Designing an antibody Fv against an actinomycete thiol-disulfide oxidoreductase

A glutamate on a loop of the target, a thiol-disulfide oxidoreductase from Actinomycetes, meets both chains of the starting antibody Fv. It offers a negative charge and backbone hydrogen bonds, with a glutamine on one side and a valine on the other.

Target sequence: MRRGLMLNDGDCGFCMRTAALVPRLGVDIDASTIQEVDLAALGVDADRAQVEMPYVHPDGRVDYGHRAFAAILATGPLPWRAVSRVMTSRAVDPLARRAYHWVAANREKLPGGTPSCALPPAAG

Starting design: VH: QVQLVESGGGVVQPGRSLRLSCAASGFTFSKYAMHWVRQAPGKGLEWVALIKDDGIEKYYADSVKGRFTISRDNSKNTVYLQVNTLRAEDTALYYCARRAPSTSGSSGYYLDYWGQGTLVTVSS VL: QSVLTQPPSVSAAPGQMVTISCSGSSSKLAIRLISWYQHLPGTAPKLLIYDNNKRPSGIPDRFSGSKSGTSVTLGITGLQTGDEADYYCGTFDGSLQAWVFGGGTKLTVL

Folding the sequences together gives this model.
């Protein structure tokens, strides 16, 4: 594929709202949801995709969570490329990872959150 | 067992309105996104609208945007479609459909149960 | 504005096999999940295949789905007269939050 693919959670209102802001950053990516695509065919871990947003690089490599966001920013203008390098630096990477996981764990409580953000439906 | 029953169709003049209803049973209605799909005489299926489980996120086909309003009442297990400013091309059998549950092994982006439909005829 | 193209009709004799094709834009179809629906007029449409090739409970294994790149097919073996119906492929665009259905294929069992 010519451009990387961001895969957000289409069932989560918070995730959909934040994904809608990404084009405003001037990044060069395509977007879809984890529910509409064949994750196995893309090499994406389905369980991890429910917790951390995947990004599939043009070469097929997959990043998740804050590293996925950093990879997306790296496709954009120079200011965002600099933020990407800072986010993945040795000093900042652990902090960015923790911040991302805190947001992911609390996303149903954040602006635009929905019950679907918290947990998958019970097995039927 | 899952059951969806549409009602509220009829014969109306152009420019008039109807309110379609879909009564749901056999599942926890409040956890499911619901869709309307229509079929004009001699034509294929055309998606019309969806409403997510939160009752807030709503999306419409371009052909009906601004004229149709989808809503739901989770206390009555019912989804509604208010069809305003009806035109001849809105003549169709209107189906209610449930979006499948998301699981770790299933996308959930398919319509697993459908109703029998309610007919809307727009004529003089 | 059809994104998915199906042949208008197919036919075969009882006991035979048919395939029904579904095709569209190559840009995203290769990674999309496709579902198939059976519709006997006067009845509710019924899900036959989801996630390209999976069958819901109650659908016989003579119904199969396959997808290779942008080549999407529904296969039906051991045709029965009760299989006469319209068949639709469908996909959901999660970014637009909109469904797209194929134009439908009428299966005649002769």
């Amino acid at each position: 594929m010519r451009r990387g693919l961001m895969l957000n959670d289409g069932d989560c209102g918070f995730c959909m709202r934040t994904a809608a802001l990404v084009p405003r950053l001037g990044v060069d990516i395509d977007a879809s949801t984890i529910q509409e695509v064949d994750l196995a065919a893309l090499g994406v871990d389905a369980d991890r995709a429910q917790v951390e947003m995947p990004y599939v690089h043009p070469d097929g490599r997959v990043d998740y969570g804050h590293r996925a966001f950093a990879a997306i920013l790296a496709t954009g203008p120079l200011p965002w490329r600099a933020v990407s390098r800072v986010m993945t630096s040795r000093a900042v990477d652990p902090l960015a990872r923790r911040a991302y996981h805190w947001v992911a764990a609390n996303r149903e409580k954040l602006p635009g959150g929905t019950p679907s953000c918290a947990l998958p439906p019970a097995a039927g | 067992q899952v059951q969806l029953v549409e009602s509220g169709g009829g014969v109306v003049q152009p420019g008039r309105s109807l309110r379609l209803s879909c009564a749901a049973s056999g599942f926890t209605f409040s956890k499911y996104a619901m869709h309307w799909v229509r079929q004009a005489p001699g034509k294929g299926l055309e998606w019309v609208a969806l409403i997510k489980d939160d009752g807030i996120e709503k999306y419409y086909a371009d052909s009906v945007k601004g004229r149709f309003t989808i809503s739901r009442d989770n206390s009555k297990n019912t989804v509604y479609l208010q069809v305003n400013t009806l035109r001849a091309e809105d003549t169709a059998l209107y189906y209610c459909a449930r979006r499948a549950p998301s699981t770790s092994g299933s996308s959930g982006y398919y319509l697993d149960y459908w109703g029998q439909g309610t007919l809307v005829t727009v004529s003089s | 504005q059809s994104v998915l193209t199906q042949p208008p009709s197919v036919s075969a004799a009882p006991g035979q096999m048919v395939t029904i094709s579904c095709s569209g834009s190559s840009s995203k179809l290769a990674i999309r999940l496709i579902s198939w629906y059976q519709h006997l007029p006067g009845t509710a449409p019924k899900l036959l295949i989801y996630d390209n090739n999976k069958r819901p409970s109650g659908i016989p294994d003579r119904f199969s789905g396959s997808k290779s790149g942008t080549s999407v097919t529904l296969g039906i073996t051991g045709l029965q007269t009760g299989d006469e119906a319209d068949y639709y492929c469908g996909t959901f665009d999660g970014s637009l939050q909109a469904w797209v259905f194929g134009g439908g294929t009428k299966l005649t069992v002769l």

All structures here are computer models, and the binding outcomes are predicted from them rather than measured. Binder residues are marked heavy or light, and numbering runs sequentially along each chain instead of following an antibody scheme.

At the start, that glutamate, target Glu36, forms a salt bridge with light Arg32 and hydrogen bonds with the backbones of light Leu33 and Gly94. Heavy Tyr109 rests against it, and light Asp93 places a like charge nearby. On another target loop, Asp11 pairs with heavy Arg99.

1. Is heavy p.Gly105Ala predicted to bind worse than the starting design? No, they are comparable. Neither glycine nor alanine at this CDR-H3 position keeps a steady contact with the target, so the added methyl group has no evident partner. Light Ile31 loses touch with target Leu42, and the starting design remains the current lead.

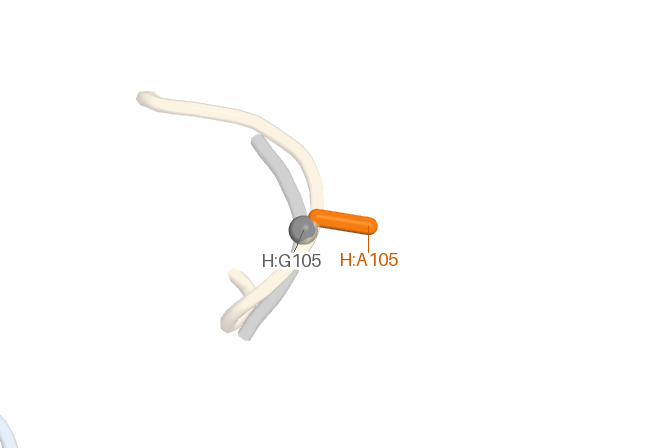
Heavy p.Gly105Ala is shown with the old side chain gray and the new one orange; target residues, blue in close-ups, are too distant to appear here. Each close-up shows one of several predicted models, with close polar atoms joined by dashes; the description keeps to bonds found in a majority of the models.

2. Would heavy p.Tyr109Arg/light p.Phe92Leu be expected to bind less well than the current lead? Yes, far weaker binding is predicted. In the current lead, heavy Tyr109 in CDR-H3 lies against target Gln35 and Glu36, while light Phe92 in CDR-L3 only grazes Glu36. The candidate cannot be placed reliably on the target. Losing two aromatic rings may remove packing and loop support, but the effects of the swaps cannot be separated.

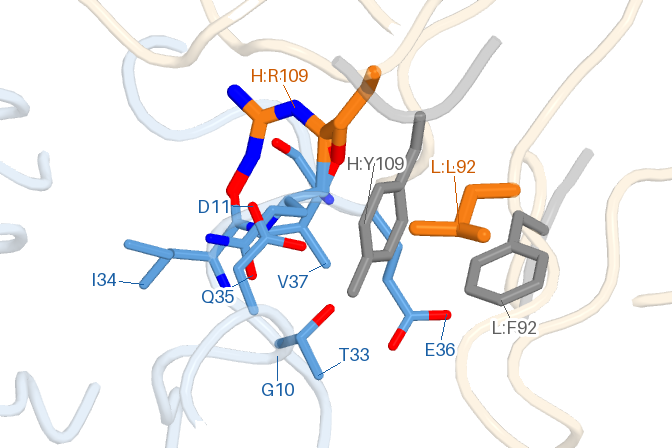
Heavy p.Tyr109Arg/light p.Phe92Leu is shown with target residues including Asp11, Gln35 and Glu36.

3. Is light p.Ile31Val/p.Asp93Pro predicted to be the better binder? No, it is predicted to be much worse. Light Ile31 in CDR-L1 nestles against target Val37 and Leu42, and its backbone bonds to that of target Asp38. Valine would shorten this nonpolar reach. Proline removes the CDR-L3 charge near target Glu36 but also constrains the backbone. Either swap could be responsible, and no dependable bound structure emerges to settle it.

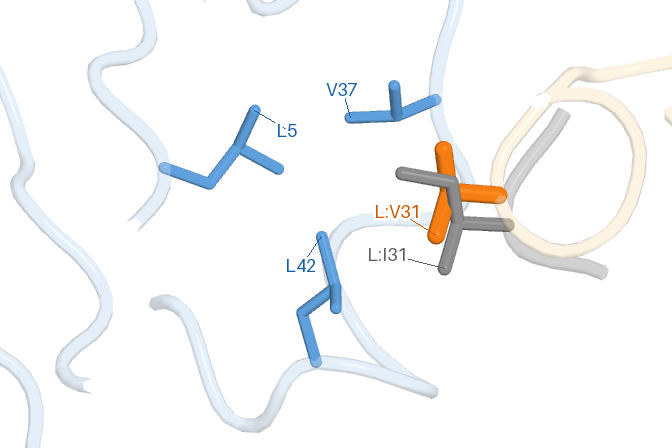
Light p.Ile31Val is overlaid on the earlier pose beside target Leu5, Val37 and Leu42.

4. Heavy p.Tyr109Leu: good idea or bad idea for binding? A bad one by prediction, with a steep drop. The model finds no convincing placement for this candidate. Leucine is hydrophobic, but its branched side chain probably cannot replace the broad ring that tyrosine lays against target Gln35 and Glu36. This time the loss traces to one position.

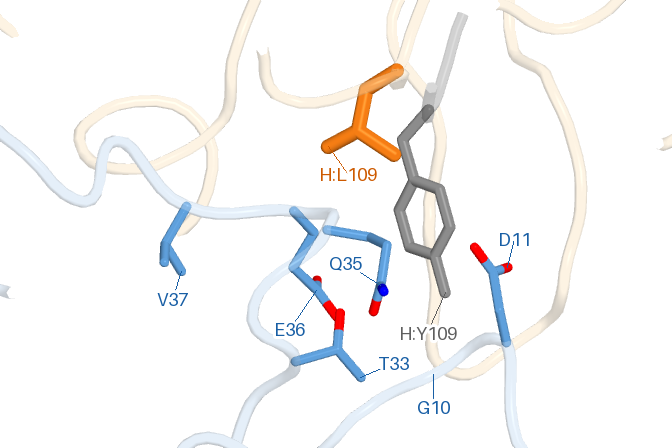
Heavy p.Tyr109Leu appears with target Asp11, Gln35, Glu36 and their neighbors.

5. Does predicted binding drop with light p.Gly94Ser? No, it climbs. Glycine in this CDR-L3 position bonds to target Glu36 through its backbone alone. Serine keeps that bond, adds hydrogen bonds to target Thr33 and Glu36, and sits against Thr33. Its small hydroxyl seems well suited to these polar partners. Elsewhere, heavy Ser104 gains a hydrogen bond to target Asp47, and light Ser95 loses one to the backbone of target Ala31. This candidate becomes the current lead.

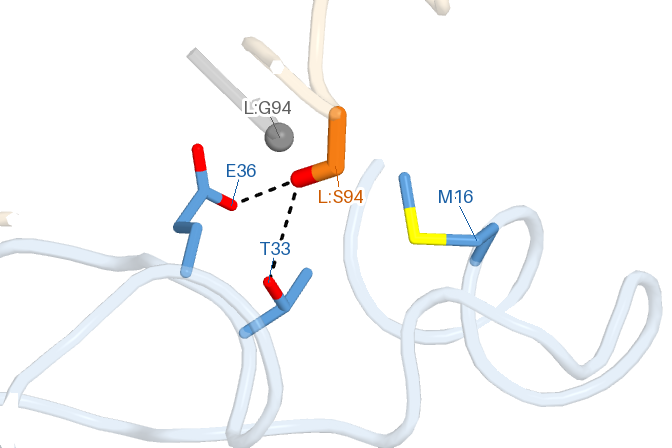
Light p.Gly94Ser is shown beside target Met16, Thr33 and Glu36.

6. What is the expected effect of heavy p.Lys52Arg on binding? Essentially none. Heavy Lys52 in CDR-H2 donates a hydrogen bond to the backbone of target Gly10. Arginine keeps the charge and that bond, while also touching target Asp11 and bonding to its backbone. The link from heavy Ser104 to target Asp47 disappears, perhaps offsetting the gain. Lysine stays.

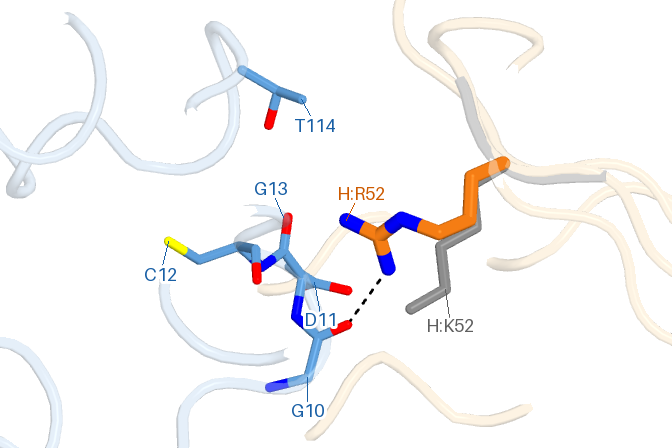
Heavy p.Lys52Arg is shown near target Gly10, Asp11 and Thr114, with the old binder overlaid on the new pose.

7. Is light p.Leu33His modelled as a worse binder than the current lead? Yes, far worse. Light Leu33 in CDR-L1 lies along target Glu36, Val37 and Asp38 and shares a backbone-to-backbone hydrogen bond with Glu36. Histidine yields no trustworthy complex. Its flat, polar ring may fit this surface poorly and disturb the backbone pairing.

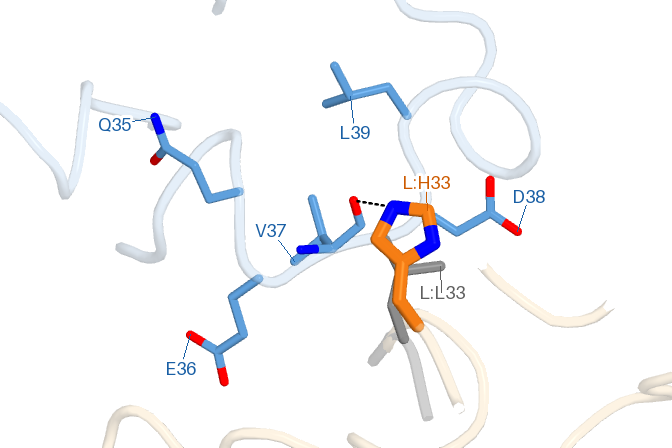
Light p.Leu33His is shown with the target stretch from Gln35 to Leu39.

8. Would heavy p.Ser106Ile/light p.Gln97His be expected to bind less well than the current lead? No, better binding is predicted. Heavy Ser106 in CDR-H3 has no lasting target contact, whereas the larger, nonpolar isoleucine leans on target Gln50. In CDR-L3, light Gln97 brushes target Gly10, and histidine brushes target Met16 instead. Heavy Tyr109 gains packing and a hydrogen bond with target Asp11, plus a backbone pairing with target Gln35, but leaves Glu36. Heavy Ser104 loses its bond to target Asp47, and heavy Ser107 loosens from Gln35. The new packing may help, although neither swap is tested alone. Both enter the current lead.

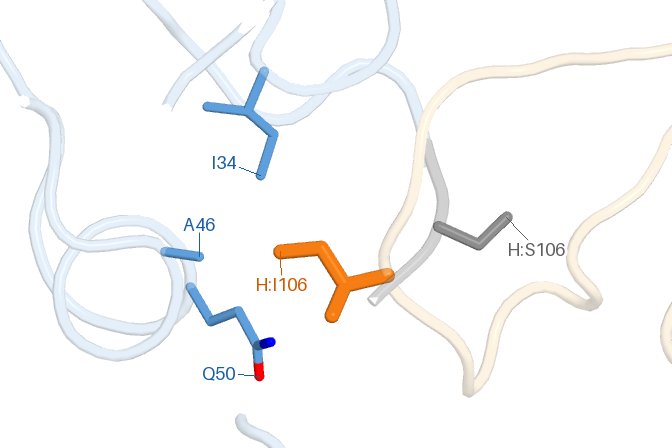
Heavy p.Ser106Ile is shown near target Ile34, Ala46 and Gln50, with the old binder overlaid on the new pose.

9. Is light p.Leu33His predicted to give a better binder in this updated background? No, it is again predicted to be far worse. Leucine still spans target Glu36 to Asp38, and histidine again leaves the binding arrangement unresolved. The repeat suggests a local mismatch that the swaps in other loops do not relieve.

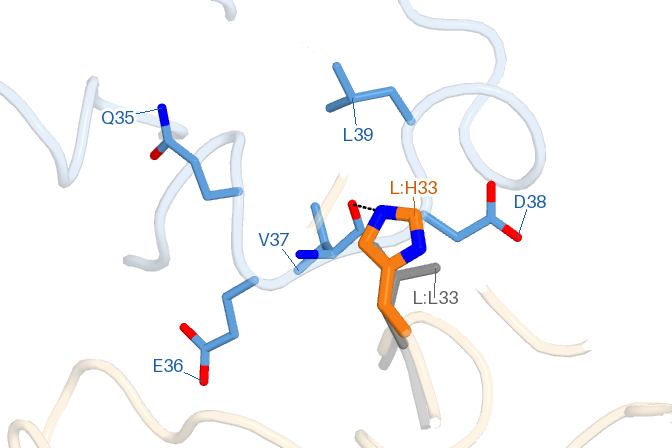
Light p.Leu33His appears with target residues including Glu36, Val37 and Asp38.

10. Light p.Asp93Tyr: good idea or bad idea? Neither, really, as predicted binding holds steady. The swap removes a negative charge close to target Glu36, which the tyrosine only skims. Light Arg32 gains packing against Glu36, but heavy Lys52 loses its bond to target Gly10, and light Ile31 parts from target Leu42. These losses may cancel any relief of repulsion. Aspartate stays.

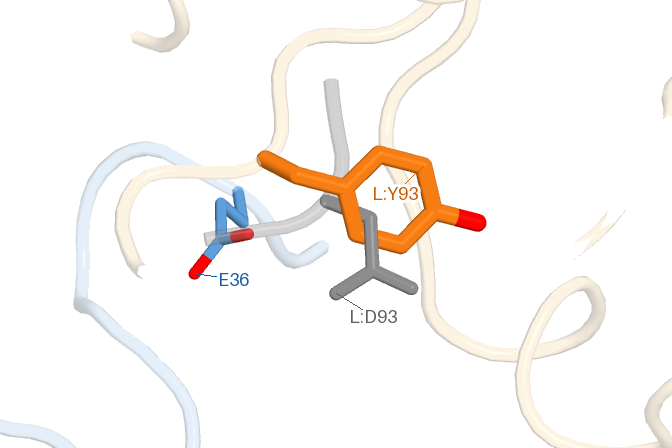
Light p.Asp93Tyr is shown beside target Glu36.

11. Does computed binding drop with light p.Ser94Arg? Yes, sharply. In the current lead, this serine holds target Glu36 through both backbone and side chain. Arginine might seem a natural partner for glutamate, yet the candidate has no reliable fit to the target. The likely reason is too much bulk where glycine and serine both fit.

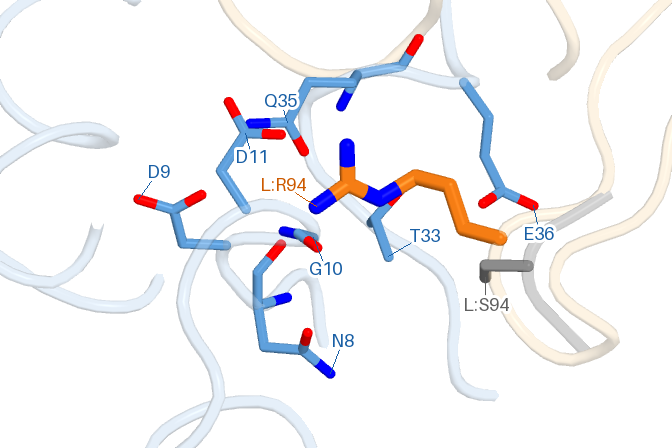
Light p.Ser94Arg is overlaid on the earlier pose among target residues including Asp9, Asp11, Thr33 and Glu36.

12. What effect is expected from heavy p.Ile106Thr? Binding is expected to stay about the same. Isoleucine touches target Gln50, while the smaller, more polar threonine makes no persistent contact. That contact alone therefore seems to contribute little, a reason for caution in crediting it for candidate 8. The current lead keeps isoleucine.

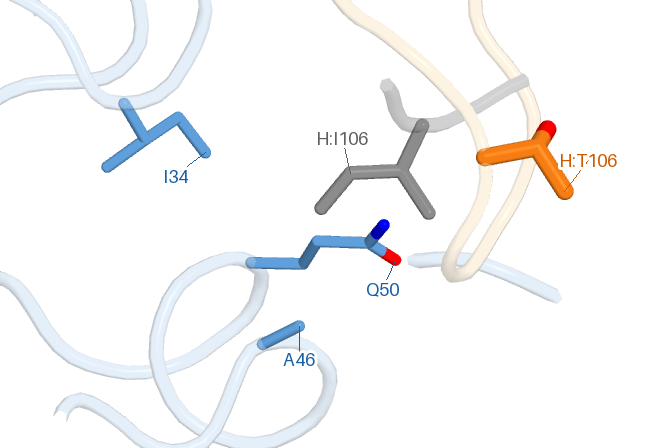
Heavy p.Ile106Thr is shown with target Ile34, Ala46 and Gln50.

13. Is heavy p.Lys52Tyr/p.Ser107Gln predicted to bind worse than the current lead? Yes, worse. Tyrosine trades lysine's bond to the target Gly10 backbone for glancing contacts with target Gly10, Asp11, Gly13 and Met16. Heavy position 107 hardly reaches target Gln35 with either side chain. Heavy Tyr109 loses its packing and hydrogen bond with target Asp11. New hydrogen bonds join heavy Asp53 to the target Ser116 backbone and heavy Ser102 to target Asp11, and heavy Glu57 forms a salt bridge with target Arg17. These gains apparently fall short of the losses, though neither swap can be singled out.

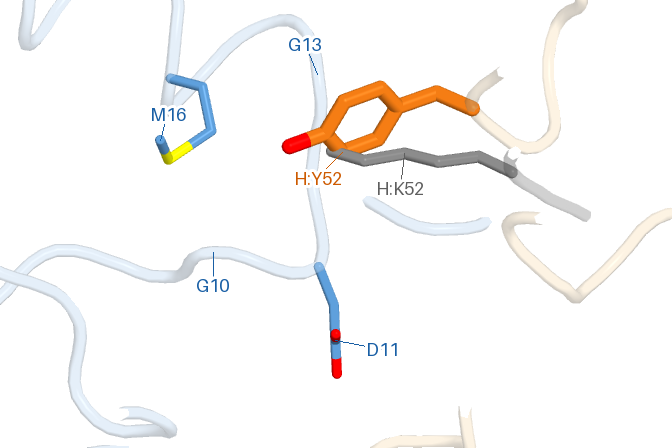
Heavy p.Lys52Tyr is shown beside target Gly10, Asp11, Gly13 and Met16.

14. Would light p.Ser94Asn be expected to bind less well than the current lead? Yes, much weaker binding is predicted. Asparagine could in principle replace serine's side-chain hydrogen bond to target Glu36, but no credible complex results. Together with the arginine candidate, this suggests that even a modest increase in size is too much here.

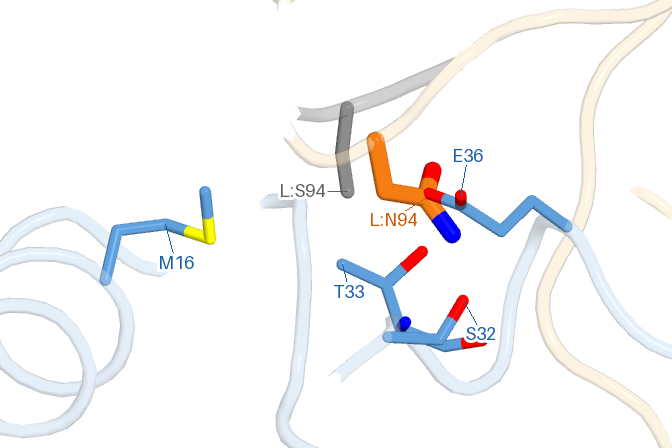
Light p.Ser94Asn is overlaid on the earlier pose near target Met16, Ser32, Thr33 and Glu36.

15. Is heavy p.Gly108Ser predicted to be the better binder? Yes, it is predicted to be better. Both residues at this CDR-H3 position only graze target Gln35, so their own contacts do not explain the gain. Nearby, heavy Ile106 now also settles against target Ile34, Gln35 and Ala46. Replacing flexible glycine may favor a loop shape that seats it there. Heavy Tyr109 gives up its contacts with target Asp11, and light Ile31 loses target Leu42. The swap is kept.

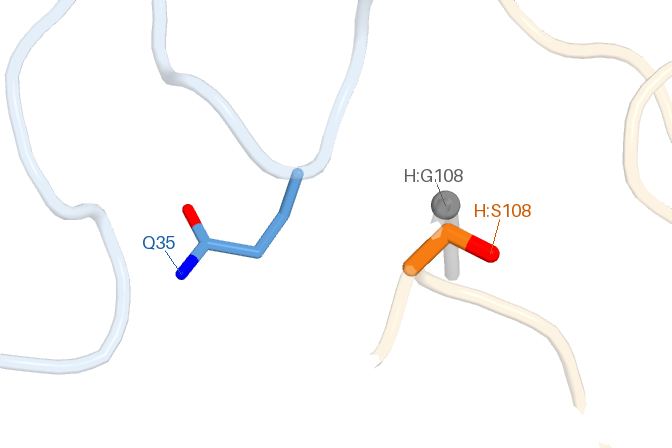
Heavy p.Gly108Ser is shown beside target Gln35.

The best design overall is candidate 15, carrying heavy p.Ser106Ile/p.Gly108Ser and light p.Gly94Ser/p.Gln97His. It is predicted to bind far better than the start, with moderate confidence in its modelled interface.

Final design: VH: QVQLVESGGGVVQPGRSLRLSCAASGFTFSKYAMHWVRQAPGKGLEWVALIKDDGIEKYYADSVKGRFTISRDNSKNTVYLQVNTLRAEDTALYYCARRAPSTSGISSYYLDYWGQGTLVTVSS VL: QSVLTQPPSVSAAPGQMVTISCSGSSSKLAIRLISWYQHLPGTAPKLLIYDNNKRPSGIPDRFSGSKSGTSVTLGITGLQTGDEADYYCGTFDSSLHAWVFGGGTKLTVL

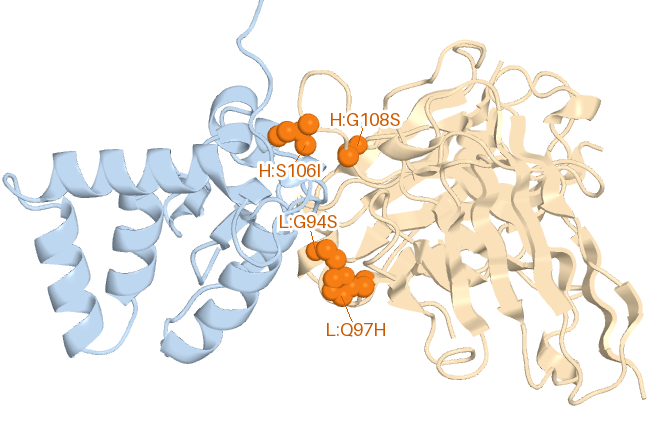
The final complex shows the target in pale blue and the binder in pale orange, with side chains that differ from the start as orange spheres.

The predictions favor a binder that grips the target loop from Gln35 to Asp38. Light Ile31 and Leu33 supply aliphatic packing and backbone pairing, light Arg32 supplies a positive charge for target Glu36, and heavy Tyr109 supplies an aromatic face. Light position 94 does best with a small hydroxyl side chain. At target Gly10 and Asp11, the models favor positively charged hydrogen-bond donors: lysine or arginine at heavy 52, alongside the untested heavy Arg99. Serine at heavy 108 is favored too, possibly because it helps heavy Ile106 pack.

The predictions argue against histidine at light 33, leucine at heavy 109, and arginine or asparagine at light 94. Valine at light 31, leucine at light 92, proline at light 93, tyrosine at heavy 52, glutamine at heavy 107 and arginine at heavy 109 are suspect only as members of losing pairs. Above all, they favor preserving the close fit around target Glu36.